A tyrosine on one of the target's strands is the feature to notice first. It sits among valines, alanines and isoleucines, and it offers both an aromatic ring and a hydroxyl. The target is a metallo-beta-lactamase domain-containing protein from Digenea, possibly one domain of it, and the binder is a 63-residue minibinder.

Target sequence: MGTDGYSVFVLHEGHYARSPDYVYRKCNTALIRGPAGAYVVNPGSVWNGPELLSSLKAAGIHEPEKDIKGVICTDGHAEHVGCMSTFGCADIMIVGYDIQMRGDKFLEHDFSCGITPYEFDENVSSCGL

Starting binder: MSFKEKIDEIEKEFKEGKEVSIDDLFELLKSKDLNSDERKVFARAAALLAEYIDKKIEEYENQ

Predicted complex (target, then binder):
């Protein structure tokens, strides 16, 4: 059980295996219920949507396509982000450091990391859109 | 540092109002083939991440 007011349920257990021909990668997929709504963490590869919806219903989410507030992917690898569109009604989509709100708004934030951060001259303009 | 030690430190930093390293939370959440003890650490990390995100959203909405 997590912090006060939050509960966590692992819906699908992740697994990693290497063979001569390929690497098998499946992420841990979890449901988090909190006071402001529910999140799905690392929803899975592109084919995971139907099974994930079934798992969410079994976990007590009445209309999972509509009842998930946000999706959190710890990075942009295919086994994490692949079925994010299953939750197109969600208001919040997170991939790595990008916290995206509905309407293509990305929150400004400062994340610490354990690796030496890069610093850029604040007068350097970004190129392109 | 073990998964448990990592999450203990992150929770301490969070309660002290310090900036929390999202990378460390993400690394805990990406671990695979979890045993039963590691599932508990996973759950603690997930809950803390959700609370952190909720606070960031709330801050944005109150601007």
């Amino acid at each position: 059980m997590g912090t006060d007011g939050y509960s966590v349920f692992v819906l699908h257990e992740g697994h990693y295996a290497r063979s001569p021909d390929y690497v098998y990668r499946k992420c841990n997929t979890a449901l988090i219920r909190g006071p402001a709504g529910a999140y799905v963490v690392n929803p899975g590869s592109v084919w995971n949507g139907p099974e994930l919806l079934s798992s969410l219903k079994a976990a007590g989410i009445h209309e999972p396509e509509k009842d998930i507030k946000g999706v959190i992917c710890t990075d942009g690898h295919a086994e994490h982000v692949g079925c994010m569109s299953t939750f197109g009604c969600a208001d919040i989509m997170i991939v790595g450091y990008d916290i995206q709100m509905r309407g293509d708004k990305f929150l400004e934030h400062d994340f610490s990391c354990g690796i030496t951060p890069y610093e850029f001259d604040e007068n350097v303009s970004s190129c392109g859109l | 540092m073990s998964f448990k030690e990592k999450i203990d430190e992150i929770e301490k930093e969070f309660k002290e109002g310090k900036e929390v390293s999202i990378d460390d939370l993400f690394e805990l959440l990406k671990s695979k083939d979890l045993n039963s003890d590691e599932r508990k650490v996973f759950a603690r990390a997930a809950a803390l991440l959700a609370e952190y995100i909720d606070k960031k959203i709330e801050e944005y909405e109150n601007q």

That tyrosine is the target's Y39. In the starting model, three residues of the binder's helix 3 meet it: A50 and I53 lie against it, while D54 hydrogen-bonds to it and to the target's Y6 and also forms a salt bridge with the target's K69. Further along helix 3, the binder's F42 covers V10, N28 and A30, and its R39 pairs with the target's E13. Helix 2 and the loop after it bring K30 to D75, K32 to E79 and D33 to H15. The site is therefore a greasy strand surface with charged and polar groups around it.

Everything here is computed, not measured: a model generates each interface, and the effect on binding is predicted by scoring it. Each trial is compared with the working design, meaning the best so far.

## Trial 1: E19->Q + R39->I + F42->K

This triple mutant is far less likely to bind, by the model, and the working design stays as it is. On helix 3, the binder's R39 starts in a salt bridge with the target's E13, and F42 rests on V10, N28 and A30. Neither replacement keeps a steady contact. E19, in the loop after helix 1, has none before or after. The binder also shifts in its modelled position, and K30 loses its salt bridge with D75. A likely reason is that lysine's charge suits the greasy patch under position 42 poorly, though the three mutations are not separated.

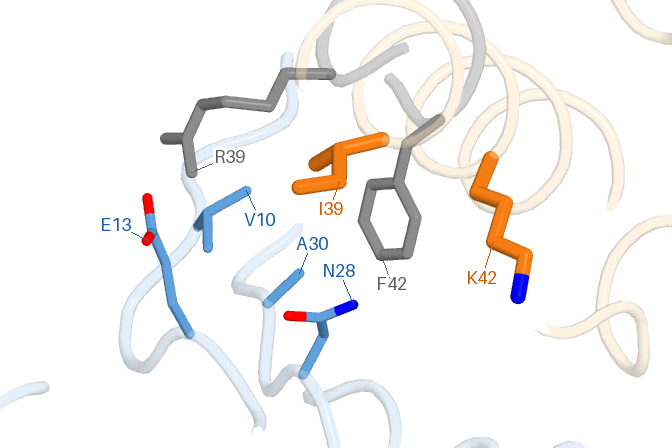
Close-up of R39->I and F42->K, with the old side chain in gray, the new one in orange and the target's V10, E13, N28 and A30 in blue. Each close-up shows one of several predicted models, with close polar atoms joined by dashes; the discussion ignores those that don't recur across predictions.

## Trial 2: K30->S + L49->Y + D54->L

Predicted binding is much weaker with these three mutations, so none is kept. In the working design, the binder's K30 reaches from helix 2 to T74, H80 and D75 of the target, with a salt bridge to D75. D54, on helix 3, holds Y6, Y39 and K69, while L49 only grazes I72. For the mutant, the model settles on no reliable placement, so its new contacts can't be read. Serine and leucine both lack the charge of the residues they replace, which probably matters, but the share of each mutation is unknown.

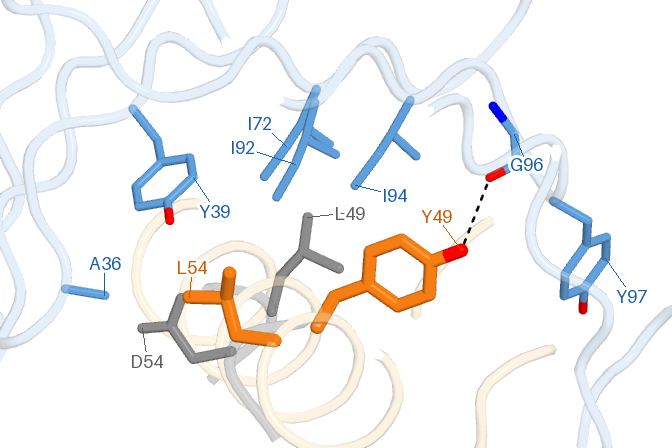
Close-up of D54->L and L49->Y, with the target's A36, Y39, I72, I92, I94, G96 and Y97.

## Trial 3: D23->K + R39->L

The score barely separates this pair from the working design, which is left unchanged. The binder's D23, on helix 2, gives up its hydrogen bond to the target's Y97, and the lysine there makes only slight contact. On helix 3, L39 loses the salt bridge to E13 but lies against both V10 and E13. Greasy contact may make up for the lost charge pair at position 39. Small changes elsewhere, such as E51 reaching T3 and I57 leaving M101, make the balance hard to assign.

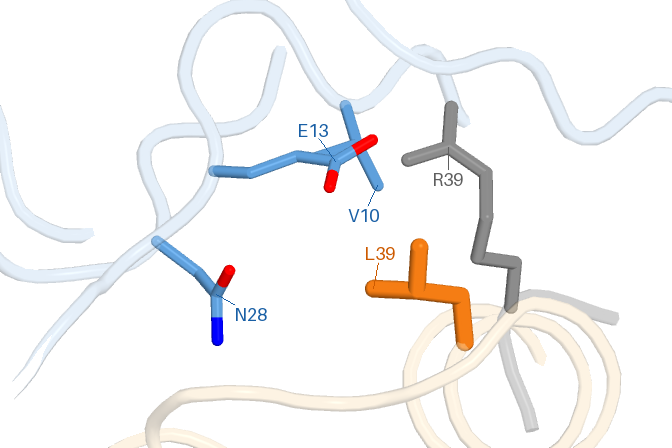
Close-up of R39->L, with the target's V10, E13 and N28.

## Trial 4: E13->R + A43->N

This double mutant is superior by the score, and both mutations enter the working design. The binder's E13, on helix 1, has no steady partner on the target, and R13 gains only a light brush with P117. On helix 3, N43 stays against the target's V8 just as A43 does. Nearby, Y52 trades its contact with F111 for a hydrogen bond to H109, and K56 moves against H109 as well. These contacts explain little of the predicted gain, and it can't be divided between the two mutations.

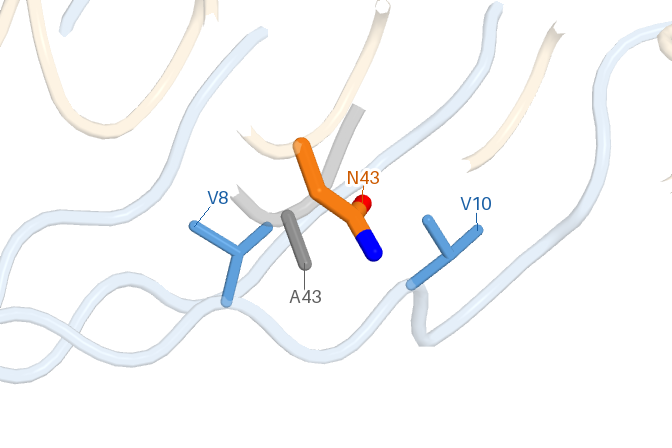
Close-up of A43->N, with the target's V8 and V10.

## Trial 5: F42->M + N43->Y + D54->E

Predicted to impair binding, this set is dropped. All three positions are on the binder's helix 3. M42 keeps only a faint contact with V10 where F42 covers V10, N28 and A30, and Y43 still lies on V8. E54 keeps the hydrogen bonds to the target's Y6 and Y39 and gains contact with A36, but its salt bridge with K69 is gone. The same charge on a longer side chain evidently doesn't preserve the whole network. K32 also loses its salt bridge with E79, so the loss has several possible sources.

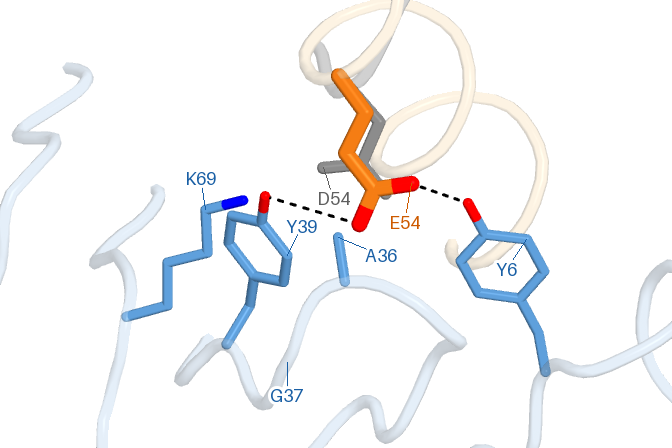
Close-up of D54->E, with the target's Y6, A36, G37, Y39 and K69.

## Trial 6: K18->Y + A50->Y

By the score, the pair is far inferior to the working design, which stands. K18, in the loop before helix 2, brushes I115 and P117 in either form. A50, on helix 3, fits against the target's Y6, I32 and Y39. Y50 keeps all three, adds G34, A36 and G37, and hydrogen-bonds through its side chain to the backbone of those last three. Yet the binder shifts, and L29, K30 and K32 each lose a contact. Tyrosine is much larger than alanine, so it may gain its own contacts by disturbing the others.

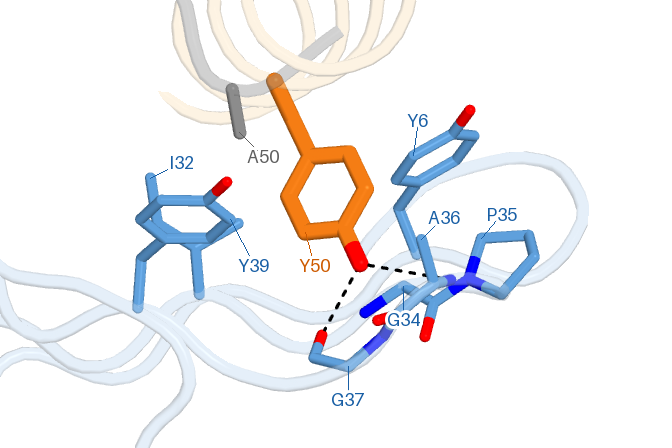
Close-up of A50->Y, with the target's Y6, I32, G34, P35, A36, G37 and Y39.

## Trial 7: K18->L + Y52->K

Binding is predicted to be about as strong as before, and the working design doesn't change. L18 loses the slight contact that K18 has with I115 and P117. On helix 3, Y52 hydrogen-bonds to the target's H109 and rests on I115, whereas K52 only skims F111 and G114. Elsewhere, the binder's R39 exchanges its contact with E13 for a hydrogen bond to N28, and D33 loses a backbone hydrogen bond with G14. The near-tie suggests that these contacts of Y52 count for little in the prediction, or that other changes offset them.

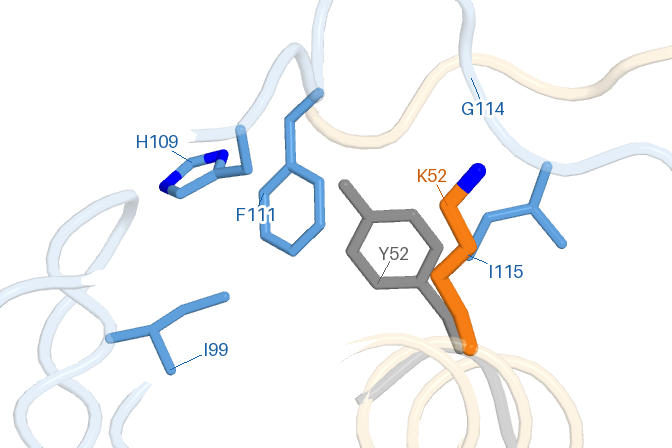
Close-up of Y52->K, with the target's I99, H109, F111, G114 and I115.

## Trial 8: F26->H + I53->L + D54->F

The model gives this trio a lower chance of binding, so the earlier residues remain. On helix 2, H26 still touches T74 and G96 and adds a hydrogen bond to the backbone of T74, but it leaves Y97. On helix 3, L53 gives up the target's Y39 for I99 and F111. F54 lies against Y6 and Y39 without the hydrogen bonds or the salt bridge to K69 that D54 provides. Phenylalanine can't replace a negative charge beside a lysine, which is a plausible part of the predicted loss.

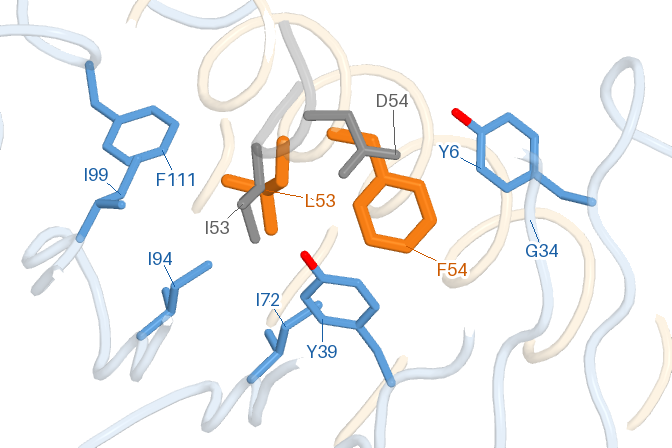
Close-up of D54->F and I53->L, with the target's Y6, G34, Y39, I72, I94, I99 and F111.

## Trial 9: K18->R + L29->D + F42->V

There is a large predicted loss here, and all three mutations are discarded. R18 has no steady contact. D29, on helix 2, stays against the target's T74 and gains hydrogen bonds to T74 and N42. V42, on helix 3, keeps nothing of F42's contact with V10, N28 and A30. Valine is greasy but much smaller than phenylalanine, so it may simply fall short of the patch. The new hydrogen bonds at position 29 don't rescue the design, though whether D29 itself does harm is unresolved.

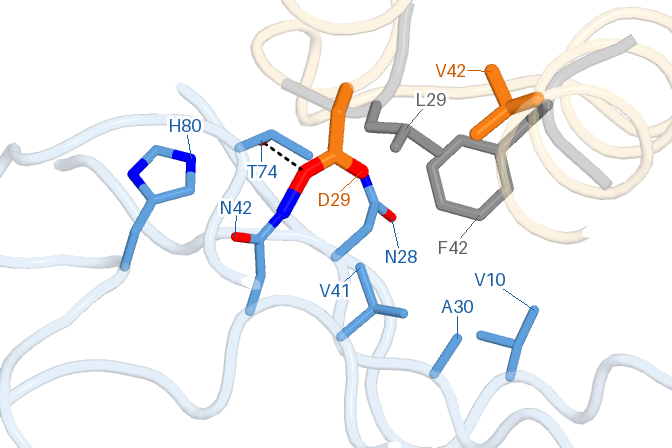
Close-up of L29->D and F42->V, with the target's V10, N28, A30, V41, N42, T74 and H80.

## Trial 10: D23->Y + D33->Q + L34->T

By the model, these mutations make no clear difference to binding, and the working design is retained. Y23 swaps the hydrogen bond to Y97 for ring contact with Y97 and F111. In the loop before helix 3, D33 is bound to G14, H15 and the backbone of Y16, while Q33 only skims V10 and N28. T34 loses L34's faint contact with N28. The binder also takes a shifted position, in which V20 loses its backbone hydrogen bond with I115 and F26 reaches I72. Gains and losses may cancel, but the contacts don't show how.

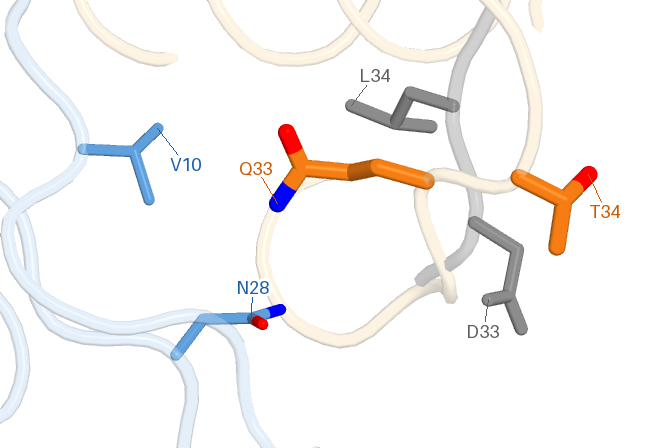
Close-up of D33->Q and L34->T, with the old binder laid onto the new pose and the target's V10 and N28.

## Trial 11: R39->Y + Y52->H + I57->L

This triple mutant is more likely to bind, by the model, and becomes the working design. All three changes are on helix 3. The binder's new Y39 gives up the salt bridge with E13 but still lies against V10 and E13, and it adds both contact and a hydrogen bond with N28. H52 loses the hydrogen bond to H109 and rests on F111 and I115, while L57 stays on I92. A tyrosine can serve greasy and polar neighbors at once, which may suit position 39, but the predicted gain belongs to the three together.

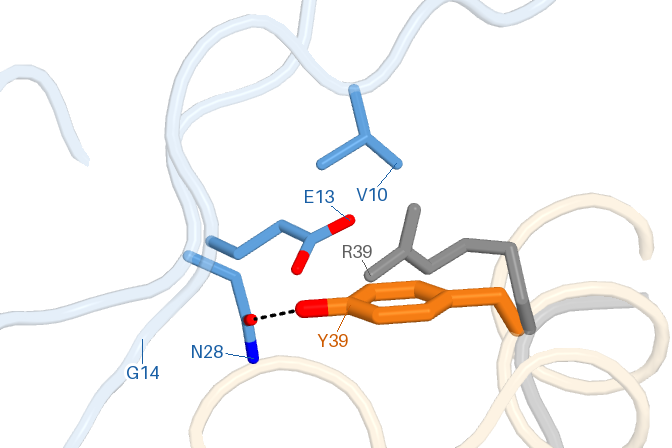
Close-up of R39->Y, with the target's V10, E13, G14 and N28.

## Trial 12: G17->N + F42->I

Measured against the new working design, this pair is predicted to impair binding severely and is not adopted. G17, in the loop after helix 1, lightly touches T116, P117 and F120, and N17 loses that. I42 only skims V8, leaving V10, N28 and A30 uncovered. The binder shifts too: K30 leaves H80, K32 leaves H15, and L29 loses its backbone hydrogen bond to N28. Isoleucine is greasy but lacks the ring and reach of phenylalanine, which probably contributes.

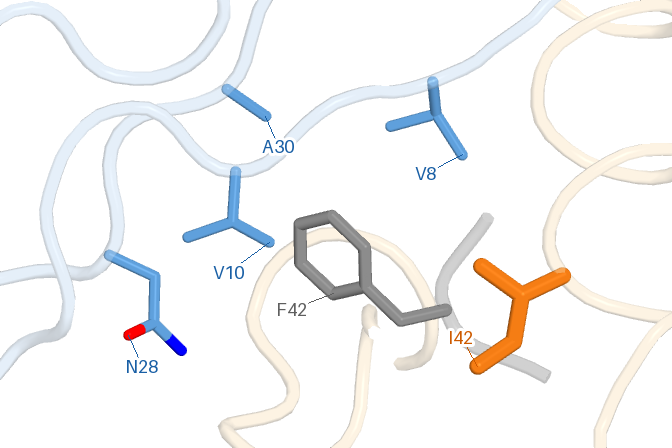
Close-up of F42->I, with the target's V8, V10, N28 and A30.

## Trial 13: K30->D + A50->M

Predicted binding is weaker for this pair, and the working design keeps K30 and A50. On helix 2, K30 forms a salt bridge with the target's D75 and rests on H80. D30 hydrogen-bonds to H80 but places a negative charge near both D75 and E79, and that repulsion is a likely cost. On helix 3, M50 keeps Y6, I32 and Y39 and adds I72, yet I53 loses its contact with the target's Y39 and D54 its hydrogen bond there. How much position 50 contributes is unclear.

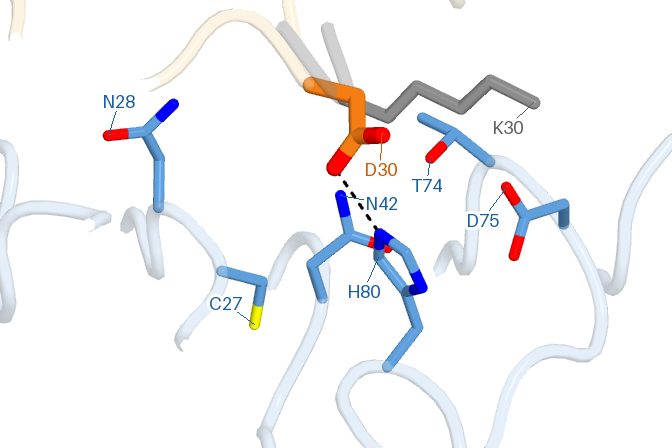
Close-up of K30->D, with the target's C27, N28, N42, T74, D75 and H80.

## Trial 14: L25->F + E51->Y + I53->M

The trio scores as far inferior, so the working design goes on without it. On helix 2, F25 gains firm contact with I115, which L25 only grazes. On helix 3, Y51 exchanges T3 for Y118 while staying on Y6, and M53 exchanges I72 for I99 while staying on Y39 and I94. Away from the mutations, D33 loses its hydrogen bonds to the backbone of G14 and Y16, and H52 leaves F111. The direct contacts look nearly balanced, so they don't account for so large a predicted loss.

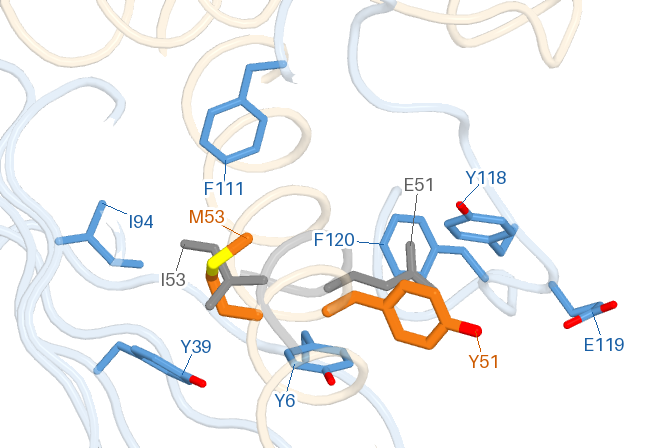
Close-up of I53->M and E51->Y, with the target's Y6, Y39, I94, F111, Y118, E119 and F120.

## Trial 15: D33->Y + A47->S

Both mutations are rejected, as the model rates the pair less likely to bind. Y33, in the loop before helix 3, keeps its hydrogen bonds to H15 and to the backbone of Y16, but the backbone hydrogen bond with G14 is lost. On helix 3, S47 leaves T3 and only lightly meets Y6 and V8. Other losses follow: K32's salt bridge with E79, and the hydrogen bonds that L29 and the binder's Y39 make to N28. Tyrosine's extra bulk may unsettle this loop, but A47->S could also play a part.

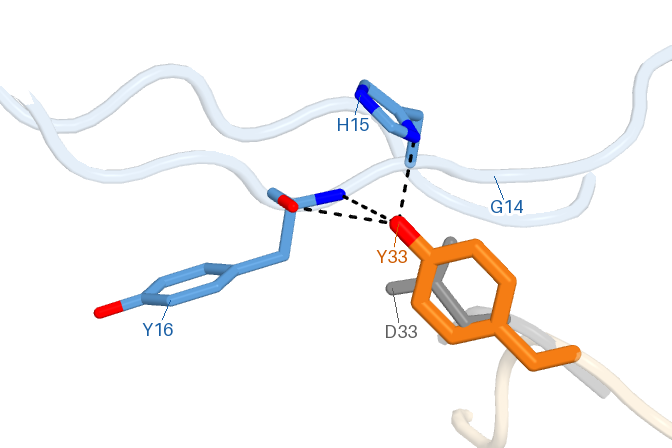
Close-up of D33->Y, with the target's G14, H15 and Y16.

## Trial 16: L29->A + F42->M

Binding is predicted to be much weaker, and the working design is unchanged. A29, on helix 2, still touches T74, but the backbone hydrogen bond from this position to N28 disappears. M42, on helix 3, has no steady contact in place of F42's hold on V10, N28 and A30. Nearby, K32 leaves G14 and H15, and D33 loses its backbone hydrogen bond with G14. Methionine has no aromatic ring to spread over the patch, a plausible reason for part of the loss; the effect of L29->A can't be separated.

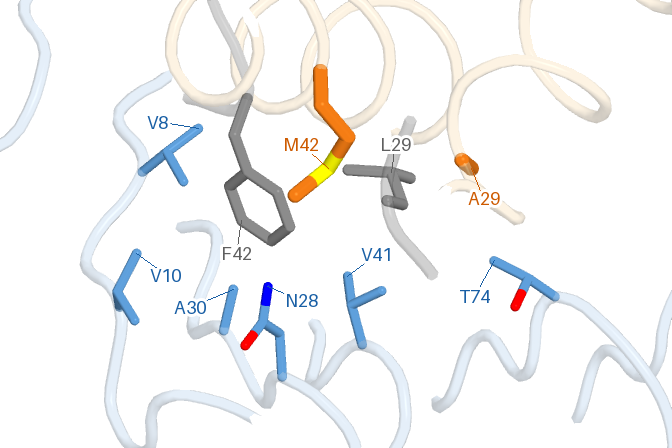
Close-up of L29->A and F42->M, with the target's V8, V10, N28, A30, V41 and T74.

## Trial 17: E19->Q + S21->W + D23->E

The prediction hardly moves, and the working design is kept. E19, in the loop before helix 2, rests on G114 and I115, and Q19 does not. W21 finds no steady contact despite its size, where S21 grazes G114. On helix 2, E23 barely meets Y97, losing D23's hydrogen bond. Three sets of contacts weaken without a clear predicted cost, which suggests that this edge of the interface carries little of the score.

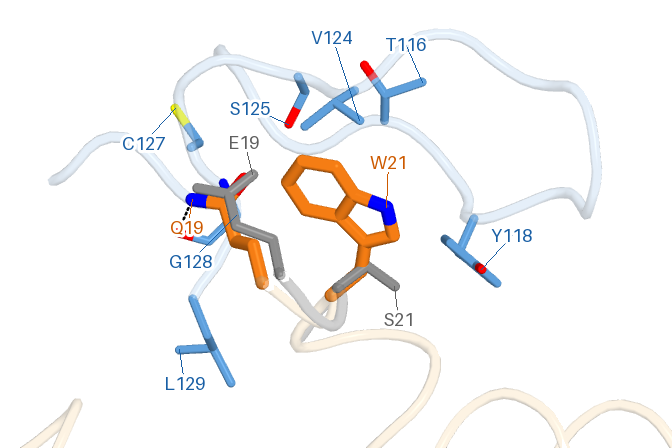
Close-up of E19->Q and S21->W, with the old binder laid onto the new pose and the target's T116, Y118, V124, S125, C127, G128 and L129.

## Trial 18: E16->D + I22->L + K30->Q

By the score, this set is level with the working design, so nothing is carried forward. D16, on helix 1, has no steady contact, like E16 before it. On helix 2, L22 stays on F111 and trades I115 for Y97. Q30 gives up the salt bridge with D75 but hydrogen-bonds to T74 and remains on H80. Glutamine is neutral and polar, so it may keep useful contact here without bringing a charge that D75 would repel.

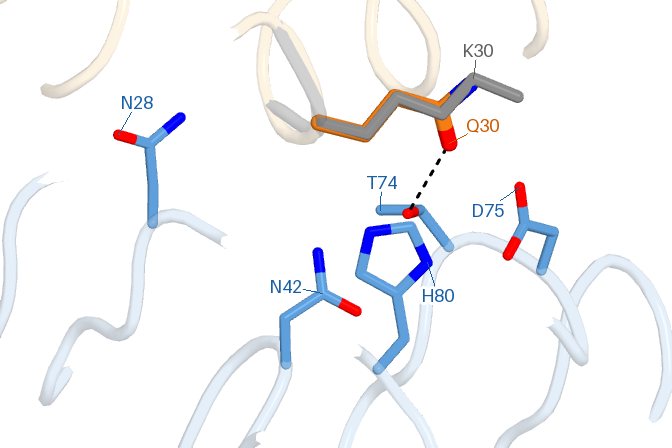
Close-up of K30->Q, with the target's N28, N42, T74, D75 and H80.

## The final design

The best design overall is the one reached in trial 11. It carries E13->R, A43->N, R39->Y, Y52->H and I57->L, and it is predicted to bind better than the starting design. The model places its interface with confidence, but whether it truly binds is unknown.

Final binder: MSFKEKIDEIEKRFKEGKEVSIDDLFELLKSKDLNSDEYKVFNRAAALLAEHIDKKLEEYENQ

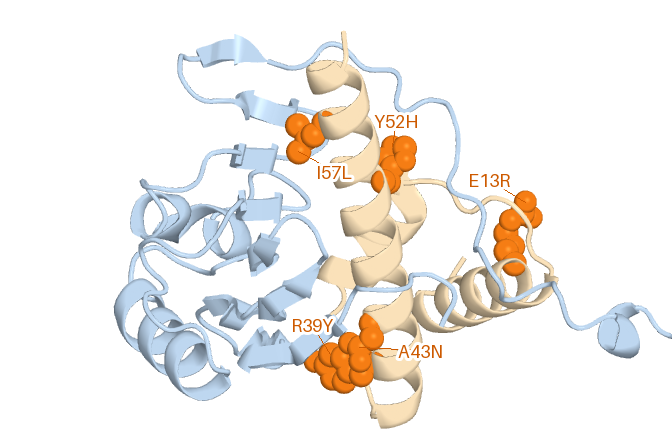
The whole final complex, with the target in pale blue, the binder in pale orange and the side chains that differ from the start as orange spheres.

## What this target wants from a binder

The predictions favor a helix 3 that covers the target's strands with side chains of the right size. Position 42 is the most consistent: phenylalanine covers V10, N28 and A30, and lysine, methionine, valine and isoleucine all lose most or all of that contact in designs that score worse. Each came with other mutations, but the pattern favors an aromatic ring there. Position 50 seems to want something small, since tyrosine and methionine both appear in weaker predictions despite touching more of the target. Isoleucine at 53 is also the safer choice, though its alternatives were never tried alone.

Position 54 favors aspartate, which serves the target's Y6, Y39 and K69 together. Leucine, phenylalanine and even glutamate come with predicted losses, again in company. At position 39, tyrosine is part of a predicted gain and leucine part of a near-tie, so the salt bridge to E13 looks replaceable if contact with V10 is kept.

On helix 2, position 30 faces D75 and E79. Lysine suits it, glutamine seems tolerated, and an acid is best avoided. Positions 19 and 23 look forgiving, because several changes there leave the prediction about level. The loop at position 33 is less clear: glutamine appears in a near-tie, tyrosine in a loss.

The broader lesson is that added contacts don't guarantee a better prediction. A large side chain that makes new contacts while the binder shifts, as tyrosine does at position 50, can still accompany a much weaker one.